Mutating a nanobody against a Pseudomonadaceae terminase

The starting design was a nanobody modelled with its three CDR loops against a helical surface of a Pseudomonadaceae terminase. Whether a mutation helped or hurt binding was a computational judgment of a predicted structure, with nothing measured. Numbering is sequential along each chain, not an antibody scheme.

Target sequence: MPFDSEHFERLLQQARQQADQAAAQGDAQLQHAAFLTLLEAVRQLGAASGDWRRMVARATEDFQHDEGI

Starting nanobody: QVQLVESGGGPVEAGGSLRLSCAASGRSISNYLIAWFRQAPGKEREFLSVLIWSGGSASIADSVKGRFTMSRDPAKITVYLQMNGLKPEDTAVYYCAALPVYNYLSKYLSSAYDDWGQGTQVTVSS

The predicted pose of the binder on its target:
């Protein structure tokens, strides 16, 4: 999956807005929502890293195979 | 898309109780809010309750607080609306809806929700 940097940045902005408002209002449920929004951003980044790692692993495997290792 | 299916509606006498169910499928709802709305004839959809699926407590609209409660069953991936002390003015189609948690600040706005069930009719006779 290609990384959607615009959606990622929106998630970060929304998490910050939720956290700031939760702090101002003493709203524990909004604080929980802010944390879950941030976790979704981390999940998006983790999925992108997984794709990159699979790409590197495949390229490494081809390189080792060609060298007769 | 989150797929939602309501059930449990029907006729009930004033003062009675019903429990509505909303079963979710199609994708994980771990990062969603699940809400109940209702729509009486000739009126706009009215917010009733919402919870964060991943373990938040429910928020209940003031108009039904004390009579309606919301809960969930993680094993069945289902939310419930327990309605007690029903009145004729509770007659409506009841809907469940799903909203990504990153849109939490819009949780009271029916227009913010993209995923809806078909609705279940509740009819309270006097």

CDR3 supplied most of the contacts, laying binder residues 101 to 105 across a patch that included the target's Gln14, Gln18, Leu30 and Ala33. CDR2 sat by the target's Gln29, His32 and Leu36, and CDR1 reached its Glu40. Each mutant was built on the baseline, meaning the best design so far, and compared with it.

The first mutant combined V101I and Y102I in CDR3. Val101 had packed on the target's Ala33 and Leu36, and Tyr102 on its His7, Leu11, Gln14 and Thr37. Predicted affinity fell, and the pair was dropped. No reliable pose emerged, but extra bulk at 101 or the missing ring at 102 may have spoiled the fit.

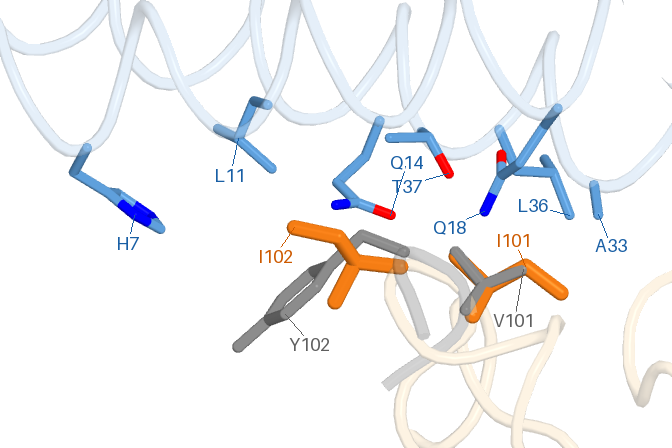
V101I and Y102I near the target's Leu11, Gln14, Ala33 and Leu36, with old side chains gray, new ones orange and target residues blue. Throughout, dashed lines are the polar contacts of just the one model drawn; a bond that most other predictions lack is treated as absent in the text.

V101P and L105N changed the same valine, whose backbone hydrogen-bonded to the target's Gln18, and a leucine resting on the target's Gln17 and Leu30. The result was a large predicted loss, with no dependable pose. Proline restricts the backbone and lacks an amide hydrogen, while asparagine is a poor partner for leucine, so either could have been responsible.

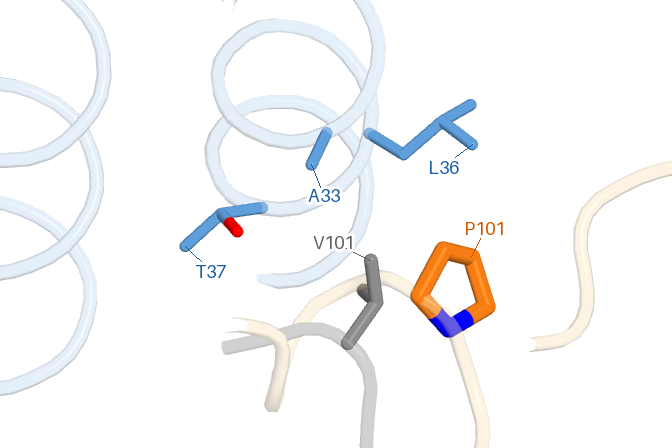
V101P beside the target's Ala33, Leu36 and Thr37.

Next came I52L and L105M. Ile52, in CDR2, had touched the target's His32 and Ala33, and Leu105 its Gln17 and Leu30. Predicted affinity was about the same, so the baseline stayed. Leu52 lay against the target's His32 and Leu36, and Met105 kept the Leu30 contact, suggesting some latitude among similarly sized hydrophobic residues.

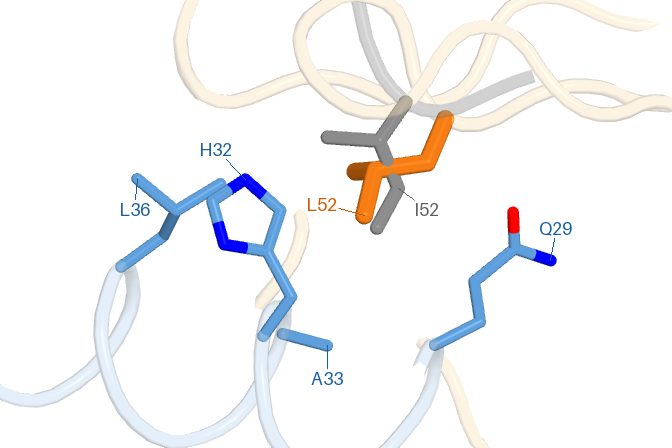
I52L among the target's Gln29, His32, Ala33 and Leu36.

Y102R and Y104F altered the CDR3 tyrosines that lay on the target's Leu11 and Thr37, and on its Gln29, Leu30 and Ala33, respectively. This mutant was far less likely to bind, by the model, and could not be placed with confidence. A flexible, charged arginine may have been ill suited to a partly nonpolar site.

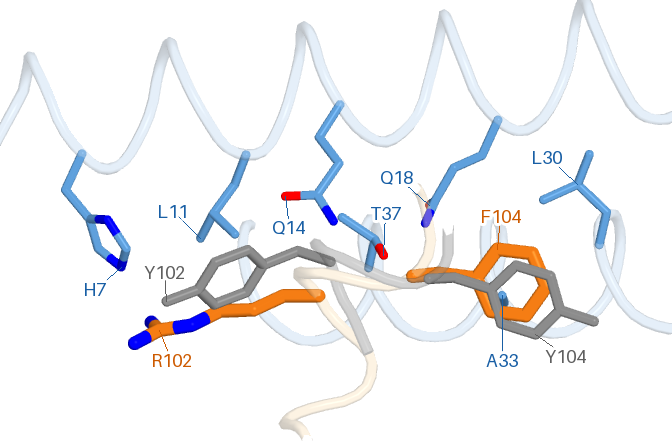
Y102R and Y104F with the target's Leu11, Gln14, Leu30 and Ala33.

Y104F was then paired with I52L, changing the residues on either side of the target's Ala33. There was no appreciable predicted change, and neither was kept. Phe104 packed as tyrosine had, although the binder's Asn31 lost its hydrogen bond to the target's Glu40. The hydroxyl at 104 seemed dispensable, which cast suspicion on arginine in the previous mutant.

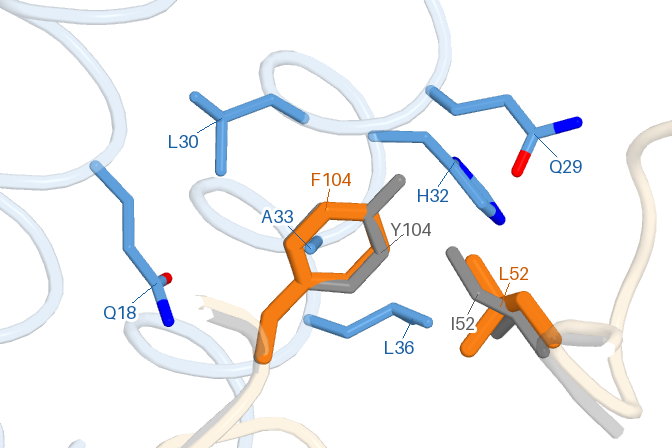
Y104F and I52L around the target's Gln29, Leu30, His32 and Ala33.

N31W, replacing the CDR1 asparagine bonded to the target's Glu40, was tried with I52L at the His32 and Ala33 contact. The pair gave a predicted gain and became the baseline. Trp31 spread over the target's Leu36 and Leu39, Leu52 reached its Gln29, and the binder's Ser54 gained a hydrogen bond to His32. Covering exposed leucines with a large ring is a plausible explanation, though tryptophan was never tested alone.

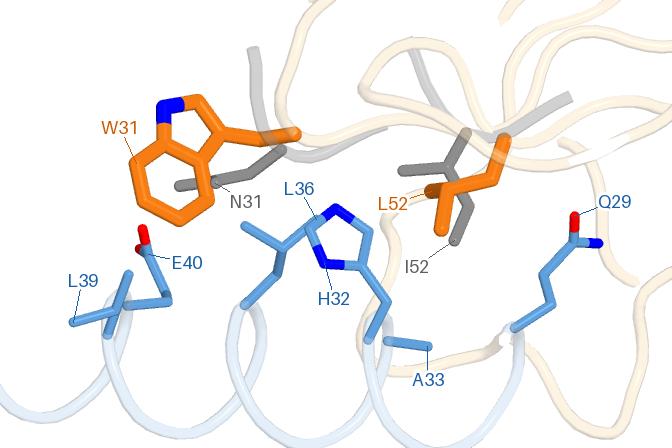
N31W and I52L by the target's His32, Leu36, Leu39 and Glu40.

R27Y removed a CDR1 positive charge near the target's Arg43, and G55P replaced a CDR2 glycine with no lasting contact. Together they were predicted to destabilize the complex and were discarded. Tyr27 found no steady partner, while Pro55 packed on the target's His32 and the binder's Ser54 lost its hydrogen bond there. Stiffening the loop may have cost more than relieving the repulsion returned.

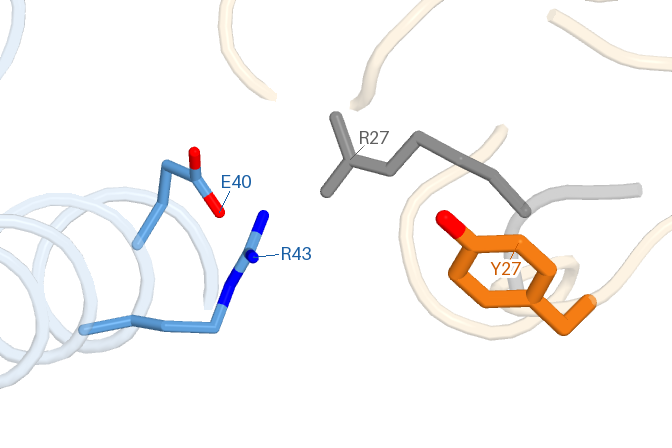
R27Y near the target's Glu40 and Arg43.

S54D and V101L changed the serine bonded to the target's His32 and the valine on its Ala33 and Leu36. Predicted affinity fell sharply, leaving no trustworthy pose. Leucine might have crowded a shallow site, or aspartate might have paid a price for burying its charge.

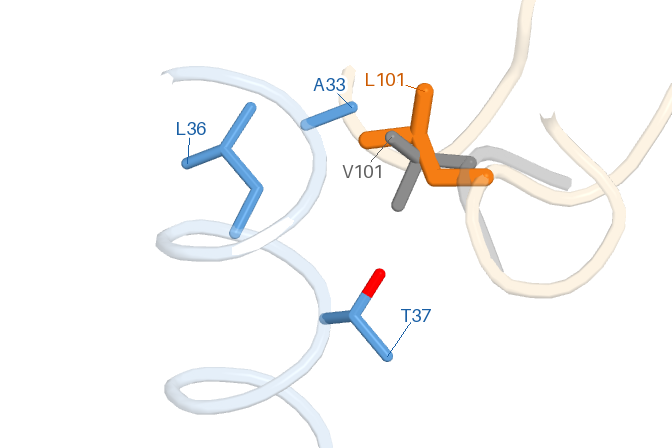
V101L against the target's Ala33, Leu36 and Thr37.

A58T changed a CDR2 residue without a regular contact, and Y104I replaced the tyrosine that covered the target's Leu30 and Ala33 and now also bonded to its Gln29. Predicted affinity rose, and both were carried forward. Ile104 packed on the target's Gln18, Leu30 and Ala33, while Thr58 only grazed Gln29. The binder's Ser57, Ser59 and Lys107 gained hydrogen bonds to that glutamine, although Ser54 and Val101 lost backbone bonds to the target. Perhaps a smaller residue at 104 let the loops close around Gln29, but the two mutations were not separated.

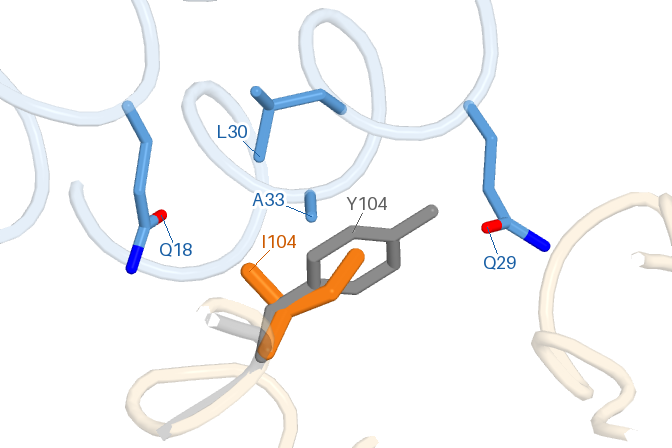
Y104I among the target's Gln18, Gln29, Leu30 and Ala33.

Y102H was made alone. The tyrosine had packed on the target's Leu11, Gln14 and Thr37, with backbone bonds to Gln14 and Gln18. The swap was predicted to stabilize the complex and joined the baseline. His102 preserved those contacts and added a hydrogen bond to the target's Glu40, against which the binder's Trp31 now packed too. Histidine probably worked by keeping a flat ring while offering a well-placed donor to the carboxylate.

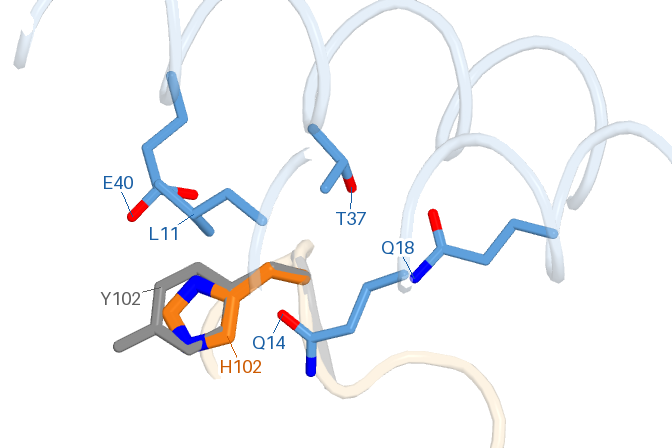
Y102H with the target's Leu11, Gln14, Gln18, Thr37 and Glu40.

In CDR2, L52S and S57N replaced the leucine lying on the target's Gln29, His32 and Leu36 and the serine whose backbone bonded to Gln29. Predicted affinity was much lower, and the pose was uncertain. Serine at 52 would have removed hydrophobic packing, although asparagine could also have disturbed the loop.

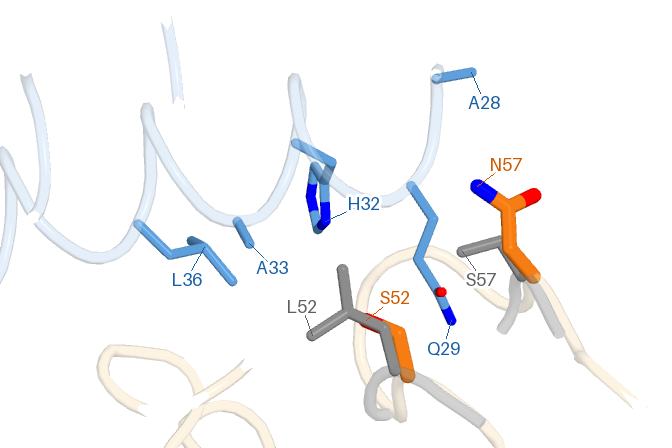
L52S and S57N near the target's Gln29, His32 and Leu36.

S28T in CDR1 and S111D in CDR3 involved serines with no stable hold on the target. Predicted affinity hardly moved, and the baseline stood. The new residues made no steady contacts either, which likely explains the indifference.

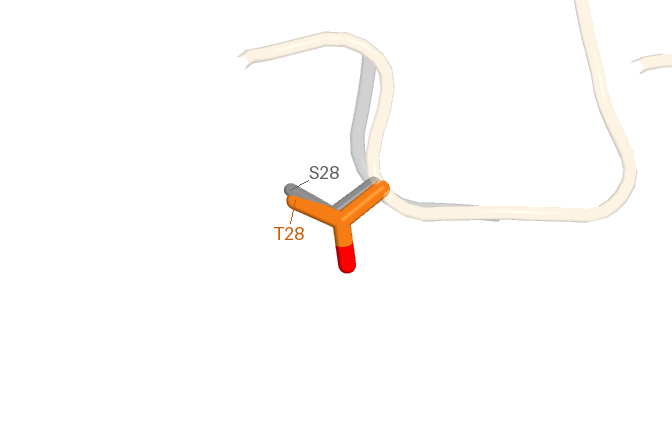
S28T, with no target residue close enough to draw.

L105V shortened the leucine packed on the target's Gln17, Gln18 and Leu30. It produced a predicted loss and was not retained. Val105 merely brushed the target's Gln18 and Gln21 and no longer reached Leu30. Since methionine had kept that contact, this position appeared to need length as well as hydrophobicity.

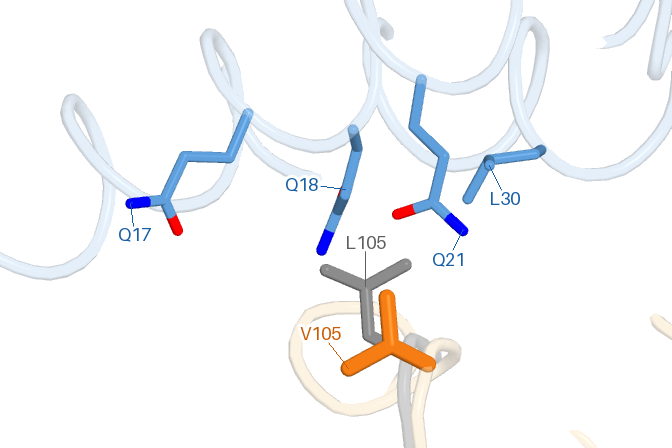
L105V beside the target's Gln17, Gln18, Gln21 and Leu30.

L51Y and G55P changed a CDR2 leucine that did not engage the target and the glycine that now skimmed its His32. By the model, this mutant was less likely to bind, so it was set aside. Tyr51 made no lasting contact, and Pro55 again packed on His32. The contacts do not explain the loss, though proline may have strained the turn in both mutants that carried it.

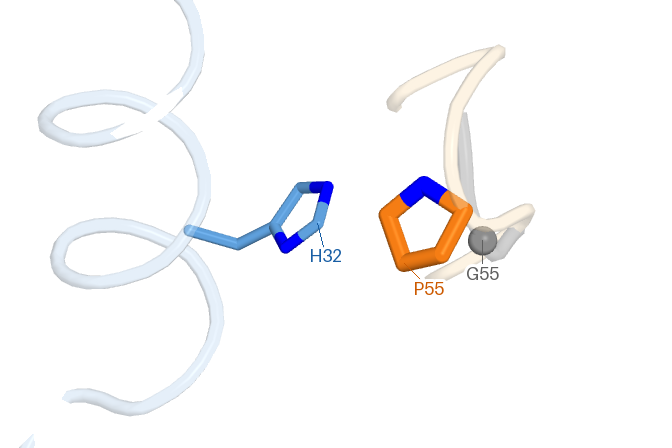
G55P next to the target's His32.

A112K put a positive charge on a CDR3 position that had no consistent target contact. The prediction was essentially unchanged, and alanine stayed. Lys112 found no partner either, presumably because it lay outside the interface.

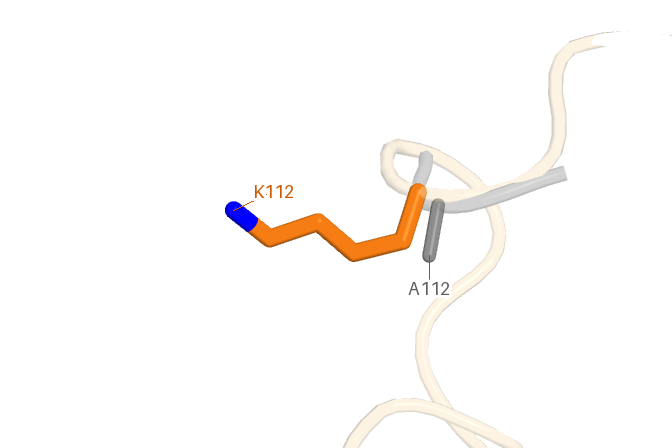
A112K, with no target residue within drawing range.

I104L and K107S replaced the isoleucine on the target's Gln18, Leu30 and Ala33 and the lysine bonded to its Gln29. A steep predicted loss followed, without a credible pose, and both were rejected. Serine was probably too short to keep the lysine's bond, and leucine's different branching may have fitted less well.

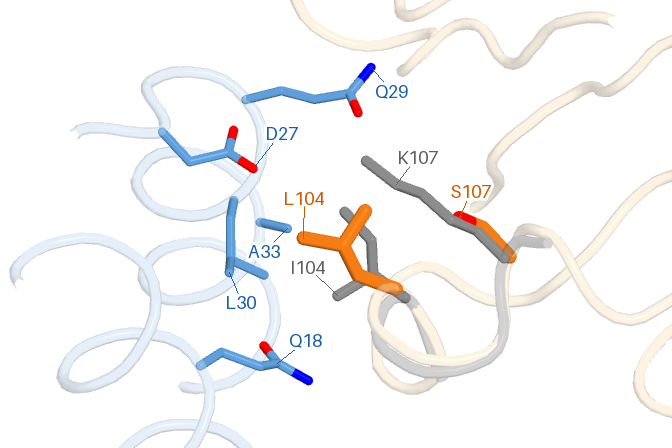
I104L and K107S, laid onto the earlier design's pose, near the target's Gln18, Gln29, Leu30 and Ala33.

The best design overall carried N31W, I52L, A58T, Y102H and Y104I. Its predicted affinity was far higher than the starting design's, and its modelled interface was moderately confident.

Final nanobody: QVQLVESGGGPVEAGGSLRLSCAASGRSISWYLIAWFRQAPGKEREFLSVLLWSGGSTSIADSVKGRFTMSRDPAKITVYLQMNGLKPEDTAVYYCAALPVHNILSKYLSSAYDDWGQGTQVTVSS

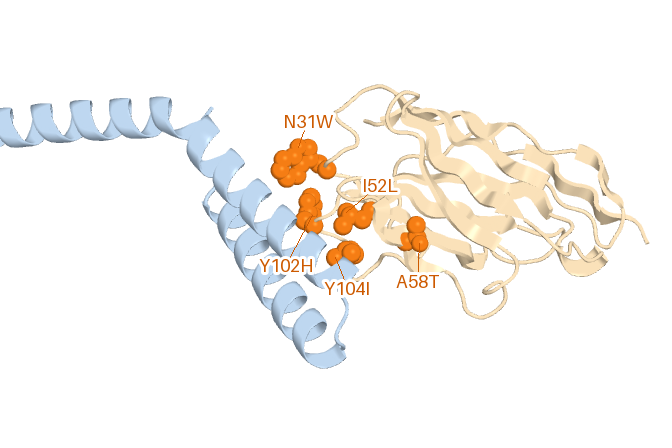
The final complex, with the target pale blue, the binder pale orange and side chains that differ from the start as orange spheres.

The predictions favored hydrophobic cover for the target's Leu30, Ala33, Leu36 and Leu39, surrounded by hydrogen bonds. On the binder, that meant a broad ring at 31, leucine or isoleucine at 52, valine at 101, isoleucine at 104 and a side chain as long as leucine at 105. Histidine at 102 was the clearest single improvement, combining packing with a bond to the target's Glu40. The polar contacts to preserve ran from the binder's Ser54 to the target's His32, from Asn103 to Gln14, and from Ser57, Ser59 and Lys107 to Gln29.

The predictions argued against shortening binder residue 105. With less certainty, because these mutations came in pairs, they also disfavored replacing Val101, proline at 55, aspartate at 54, arginine at 102, small polar residues at 52 or 105, and leucine at 104 with serine at 107.